# Editing a nanobody against a Bacteroidaceae cupin domain-containing protein

Target sequence: MEQKDHAYHKKNIKKLPIIITTHGIGEKRVLLNSQETSTPLTQIAVTRLKAGEAAEEHLHPTMEEFFLFQKGDASMTVGKEQITCSSGDFISIPANTLHSLKAITDIEIITIGCAIH

Starting nanobody sequence: EVQLVESGGGVVQPGRSLRLSCAASGFTLRYFSMHWVRQAPGKGLEWIGNIFGSGSANYNPSLKSLVTISRDDSTNTLYLQMNSLRAEDTAIYYCARDDGPPFDSGDFEFFDSWGKGTLVTVSS

Predicted starting complex, target first:
């Protein structure tokens, strides 16, 4: 039938395309992009990294990031603090906060970006 | 106020080299992935490459042997070195700051700041 602007969104992770992230590091399946919402959410995705893969240190001046670890173990640096993340851990990174992440094992994360005003 | 200002463009002969500059103000370059992008007349945007704060760089495979991206943190300036220029390298060249979602794919829509561009004309 005719496709409309959505009153709601339903997606199945198993049917979503895999997107190779910037620099060839990891795989992402996007659940929600910024054009699908009127909120400041920038993206909700399922992201997978292989052991040893890493996101280099960076910050986002106007975005908070949220990481819900589904599988595996990782090390994060947040500011000057190093933390270990495993299945079930939830980490929120405020805007303008330096952080990095390195996969210790193969990992799967629900990743969320949300802009601040 | 975030600003990016490209410079160094102009008319050059084929086979020559050219270095473009991108002066950044209002933010610190090394905390972002910074990108060079070009647009040839009548064409869409073409990604050239990026550089991370570590100095690690990635390049469009079709341009990898011809370009080098570098950064000077003391002057907060991004550079694009282009060698062996050809007529098809004629384009407006932009620098851009990437501020996308976690593990972004480098889509141009996530580049939140762009310079006005600098024109490079390679004239045979």
């Amino acid at each position: 039938m005719e496709q409309k602007d959505h009153a709601y969104h339903k997606k199945n992770i198993k049917k979503l395309p895999i997107i190779i992230t910037t620099h060839g590091i990891g795989e992402k399946r996007v659940l929600l992009n910024s054009q699908e919402t009127s909120t400041p959410l920038t993206q909700i995705a399922v992201t997978r990294l292989k052991a040893g893969e890493a996101a280099e240190e960076h910050l986002h001046p106007t975005m908070e990031e949220f990481f819900l670890f589904q599988k595996g173990d990782a090390s994060m640096t947040v500011g000057k603090e190093q933390i270990t993340c495993s299945s079930g851990d939830f980490i929120s990174i405020p805007a303008n906060t330096l952080h990095s992440l390195k996969a210790i094992t193969d990992i799967e994360i629900i990743t969320i970006g949300c802009a601040i005003h | 106020e975030v600003q990016l200002v490209e410079s160094g463009g102009g008319v050059v002969q084929p086979g020559r080299s050219l270095r473009l500059s991108c002066a950044a103000s209002g933010f610190t370059l090394r905390y972002f992935s910074m990108h060079w992008v070009r647009q040839a007349p009548g064409k869409g945007l073409e990604w050239i490459g990026n550089i991370f704060g570590s100095g690690s760089a990635n390049y469009n495979p079709s341009l990898k042997s011809l370009v080098t991206i570098s950064r000077d943190d003391s002057t907060n300036t991004l550079y694009l070195q282009m060698n062996s220029l050809r007529a098809e390298d004629t384009a407006i060249y932009y620098c851009a700051r990437d501020d996308g979602p976690p593990f972004d794919s480098g889509d141009f829509e996530f580049f939140d700041s762009w310079g006005k561009g600098t024109l490079v004309t390679v004239s045979s």

The site on this cupin domain combined strands, bearing polar K28, E65 and H99 beside hydrophobic L49, F67 and L101, with loops that included I19 to H23 and H58 to T62. Residues are numbered sequentially along each chain, without an antibody numbering scheme. All structures and binding outcomes here were computed, not measured.

## 1. N50->S and P101->M

When N50->S in CDR2 and P101->M in CDR3 were applied to the starting nanobody, predicted binding went down. One edit shortened a polar side chain, and the other replaced a rigid proline. Neither the start nor the mutant could be placed reliably on the target, so contacts offered no explanation.

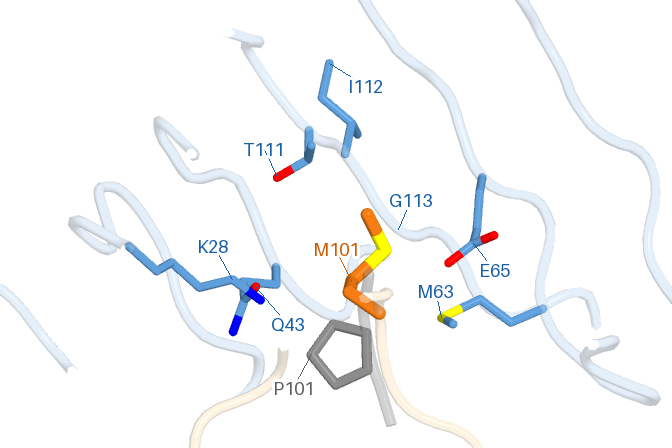
P101->M is shown with target K28, Q43, M63 and E65, with the old side chain gray, the new one orange and target residues blue. Each close-up shows one of several predicted models, with close polar atoms joined by dashes; only those that persist from model to model count as bonds in the text.

## 2. N50->T and P101->Q

The N50->T and P101->Q edits compromised predicted affinity. The same positions now carried a branched hydroxyl side chain and a flexible amide, but the binding mode remained unresolved, and the start stayed the current lead.

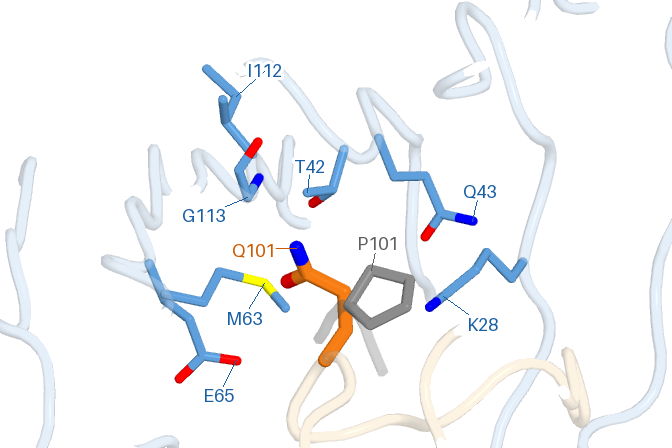
P101->Q is shown with target K28, T42, Q43, M63 and E65.

## 3. G106->A and F110->P

The mutant with G106->A and F110->P was predicted to bind less tightly than the current lead. Both edits would restrict the CDR3 backbone, though without a dependable pose the cause stayed unknown.

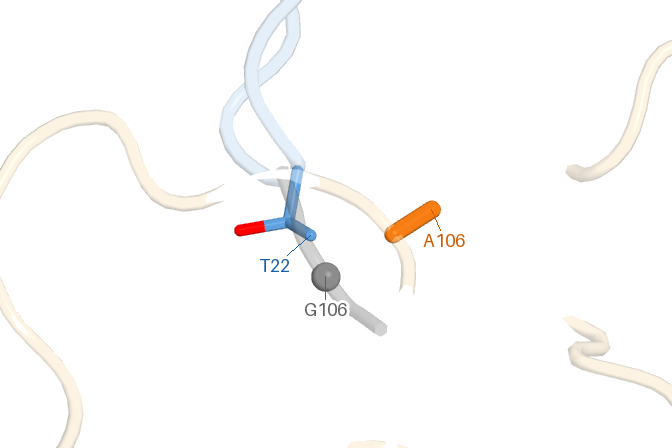
G106->A is shown with target T22.

## 4. F52->N and D99->W

With the current lead as the baseline, F52->N and D99->W lowered computed affinity. CDR2 lost an aromatic ring, while CDR3 gained one in place of a charge. Placement was again too uncertain to interpret.

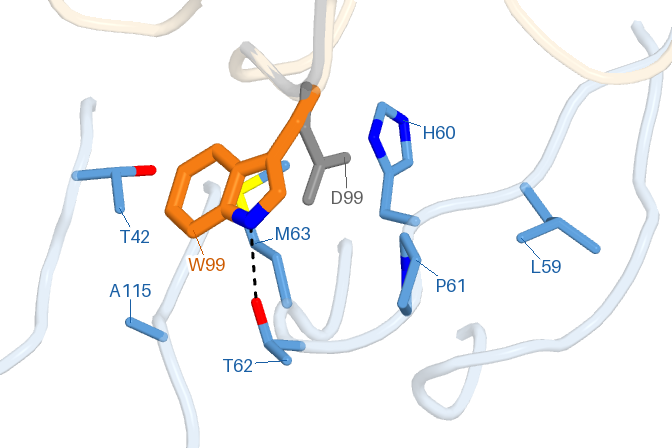
D99->W is shown with target H60, P61, T62 and M63.

## 5. G100->Y and G106->E

With G100->Y and G106->E, modelled engagement of the target waned. Both edits gave CDR3 glycines sizeable side chains, but no trustworthy pose emerged, and the start remained the current lead.

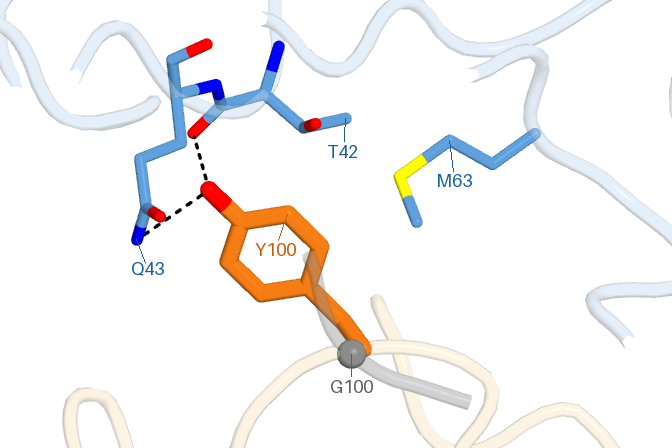
G100->Y is shown with target T42, Q43 and M63.

## 6. P102->E and D104->T

After P102->E and D104->T in CDR3, the nanobody's predicted grip tightened. A defined pose appeared. Binder E102 hydrogen-bonded to target H58 and H99, lay against F67, and bonded through its backbone to K28 and E65. Binder T104 made backbone hydrogen bonds with target T22.

Histidines can donate hydrogen bonds to a carboxylate, which may have offset the like charge of nearby target E65. Neither edit was tested alone, and both were carried forward.

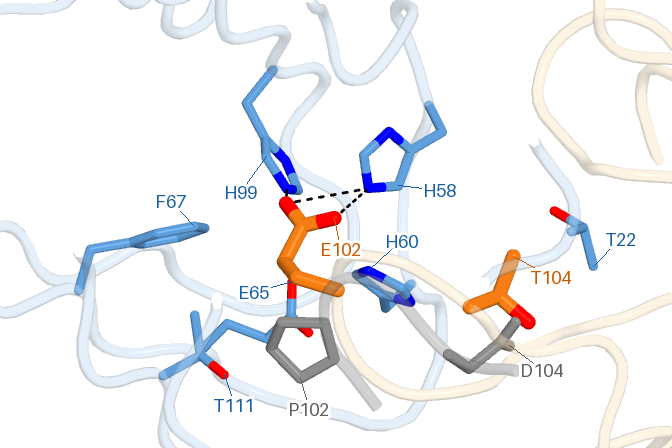
P102->E and D104->T are shown with target T22, H58, H60, E65, F67 and H99.

## 7. F52->M

When F52->M was applied to CDR2, predicted binding went up. Phenylalanine had rested against target H23 and E56, whereas methionine met only H23. Elsewhere, binder D99 gained a hydrogen bond to the backbone of target T62, while binder Y31 lost its backbone bond with target L59. A flexible side chain may have let the loops settle more favorably. This mutant became the current lead.

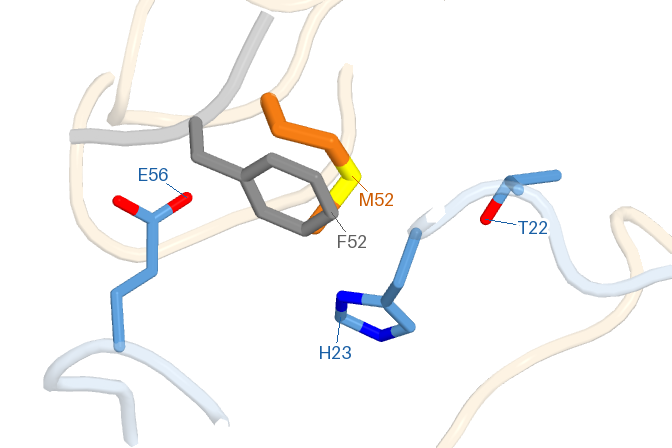
F52->M is shown with target T22, H23 and E56.

## 8. F32->L and N50->D

The F32->L and N50->D edits boosted predicted affinity. In CDR1, the smaller leucine kept contact with target P61 but gave up L59. In CDR2, asparagine had simply leaned on target T22, whereas aspartate hydrogen-bonded to T22 and H23, plausibly because a carboxylate is a stronger acceptor.

Binder Y31 also recovered its backbone bond with target L59, although binder T104 lost its bonds to target T22. The edits shared the credit, and both were kept.

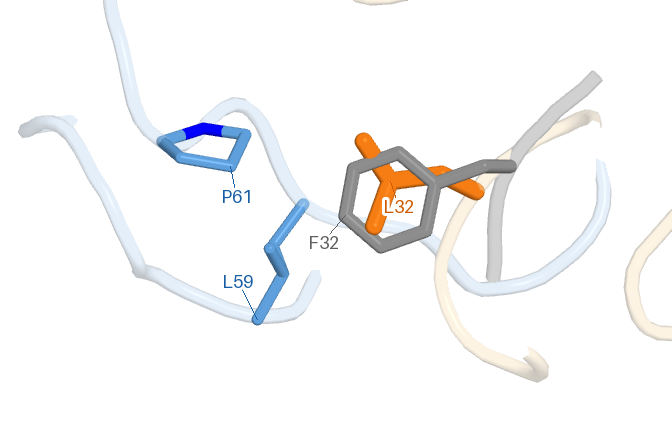
F32->L is shown with target L59 and P61.

## 9. L32->M and F110->P

The mutant with L32->M and F110->P was predicted to bind far less tightly than the current lead. Methionine retained target P61 and added L59. In CDR3, F110 had only grazed target T42 and Q43, and proline made no lasting contact.

These local changes hardly explained so large a drop. However, binder G53 and N58 lost hydrogen bonds to target E56 and T22, respectively, suggesting a wider shift, perhaps from proline reshaping CDR3.

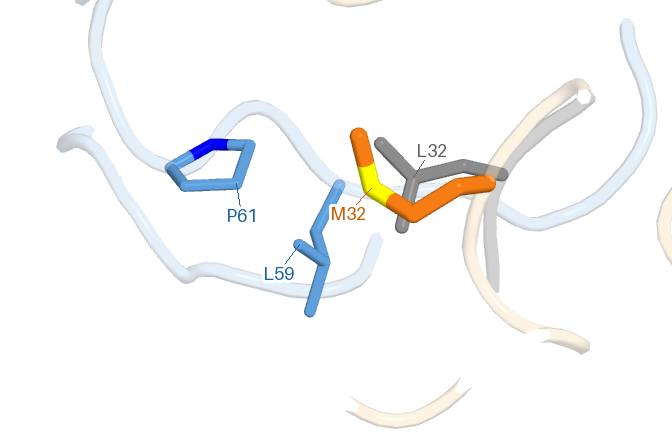
L32->M is shown with target L59 and P61.

## 10. D107->Y and F108->M

Relative to the current lead, D107->Y and F108->M raised computed affinity. Neither CDR3 position had consistently touched the target. Tyrosine now lay against target I19 and I20 and hydrogen-bonded to the I20 backbone, a setting suited to a ring with a polar tip. Binder M108 stayed off the interface, though an indirect contribution remained possible.

Nearby, binder S105 gained a backbone bond with target T22, and binder T104 bonded to target Q43. Both edits entered the current lead.

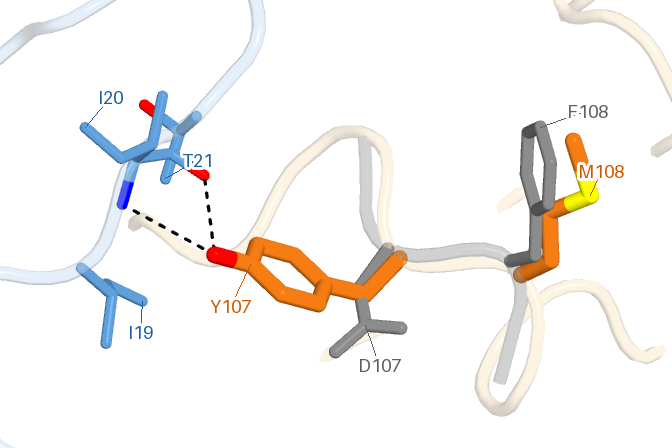
D107->Y and F108->M are shown with target I19, I20 and T21.

## 11. Y31->M and M52->Y

With Y31->M and M52->Y, modelled engagement waned. In CDR1, methionine preserved tyrosine's contacts with target L59 and L98. In CDR2, the new tyrosine touched target T22 and H23 instead of H23 and E56.

CDR3 gained backbone bonds to target T22, but binder D50 lost its hydrogen bond there, and framework W47 lost contact too. A ring at position 52 may have crowded this loop, consistent with the earlier benefit of removing phenylalanine.

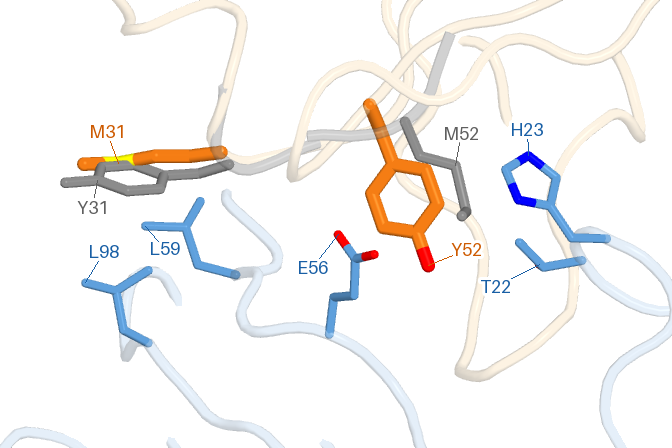
Y31->M and M52->Y are shown with target T22, H23, E56, L59 and L98.

## 12. F103->I and F110->P

After F103->I and F110->P in CDR3, the predicted grip loosened sharply. F103 had nestled among target I25, T47, L49, A55 and L101, while isoleucine merely brushed T22. Proline again lost the faint contacts of F110, and hydrogen bonds from binder D50 and S105 to target T22 disappeared.

The shorter, branched isoleucine probably suited that largely hydrophobic pocket poorly. Yet F110->P had accompanied a large drop before, so the blame could not be divided.

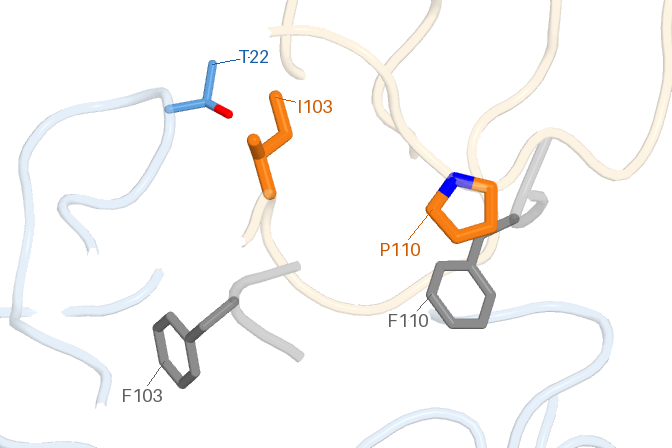
F103->I and F110->P are shown with target T22, with the old binder laid onto the new pose.

## 13. L29->F and G55->R

When L29->F in CDR1 and G55->R in CDR2 were applied, predicted binding went down. Neither position held a persistent target contact before or after. Still, binder T104 lost target I19, and binder S105 lost bonds to the target T22 backbone. The effect was presumably indirect, and the contacts did not reveal its route.

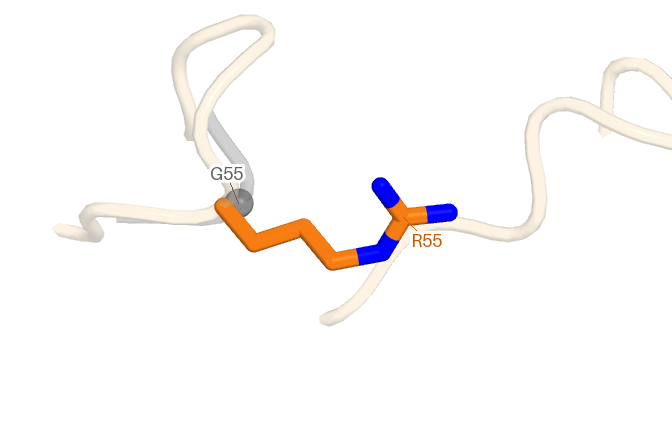
G55->R is shown with no target residue close enough to draw.

## 14. Y31->R and D50->Y

The Y31->R and D50->Y edits severely compromised predicted affinity. Arginine maintained the contacts with target L59 and L98. Tyrosine at position 50 sat against target T22 and H23 but lacked aspartate's hydrogen bonds, and binder G53 and N58 lost bonds to target E56 and H23, respectively. A bulky ring disrupting this polar network seemed the likelier cause, although neither edit was isolated.

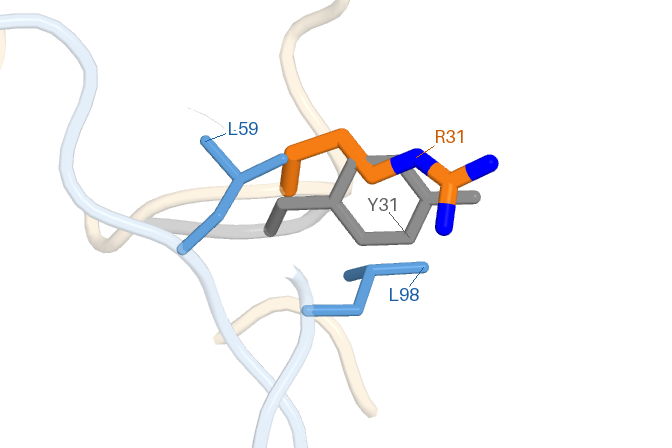
Y31->R is shown with target L59 and L98.

## 15. S56->I

The S56->I mutant was predicted to bind about as tightly as the current lead. This CDR2 serine had only skimmed target H23, and isoleucine found no stable partner. Binder S105 gained a hydrogen bond to target H23 as binder N58 lost its bonds to that loop, changes that may have balanced out. The edit was not kept.

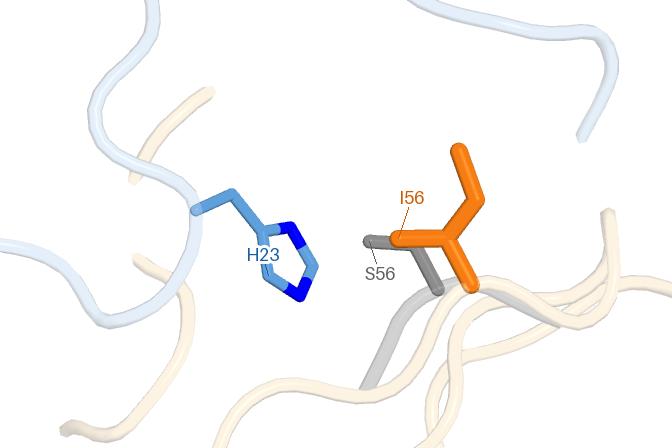
S56->I is shown with target H23.

## The final design and what the predictions favored

Mutant 10 was the best overall, carrying F32->L, N50->D, F52->M, P102->E, D104->T, D107->Y and F108->M. Its predicted binding was far better than the start's, although the modelled interface was only moderately confident.

Final sequence: EVQLVESGGGVVQPGRSLRLSCAASGFTLRYLSMHWVRQAPGKGLEWIGDIMGSGSANYNPSLKSLVTISRDDSTNTLYLQMNSLRAEDTAIYYCARDDGPEFTSGYMEFFDSWGKGTLVTVSS

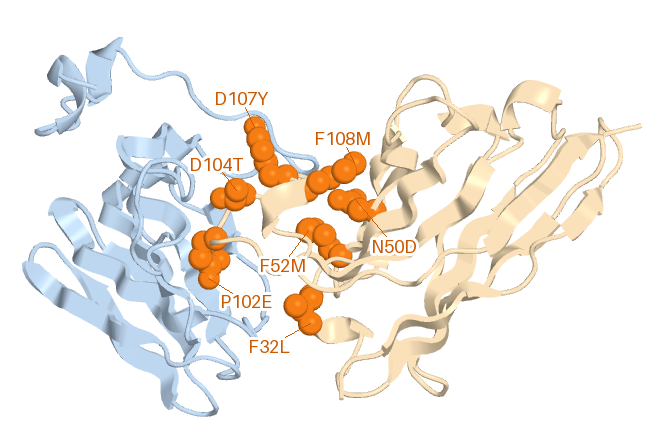
The whole final complex is shown with the target pale blue, the binder pale orange and side chains that differ from the start as orange spheres.

The predictions favored a CDR3 with glutamate at 102 for target H58 and H99, phenylalanine at 103 for the hydrophobic pocket, and tyrosine at 107 for target I19 and I20. Small hydroxyl side chains at binder 104 and 105 added hydrogen bonds, while binder D99 held target H60 and T62. In CDR2, they favored aspartate at 50 and flexible methionine at 52 beside the target loop bearing T22 and H23. In CDR1, they favored leucine at 32 against target P61, with the backbone at 31 bonding to target L59.

They disfavored aromatic rings at binder 50 or 52, isoleucine at 103, added bulk at 29 and 55 together, and proline at 110. Most of these preferences came from paired edits, and only the advantage of methionine over phenylalanine at 52 was seen in isolation.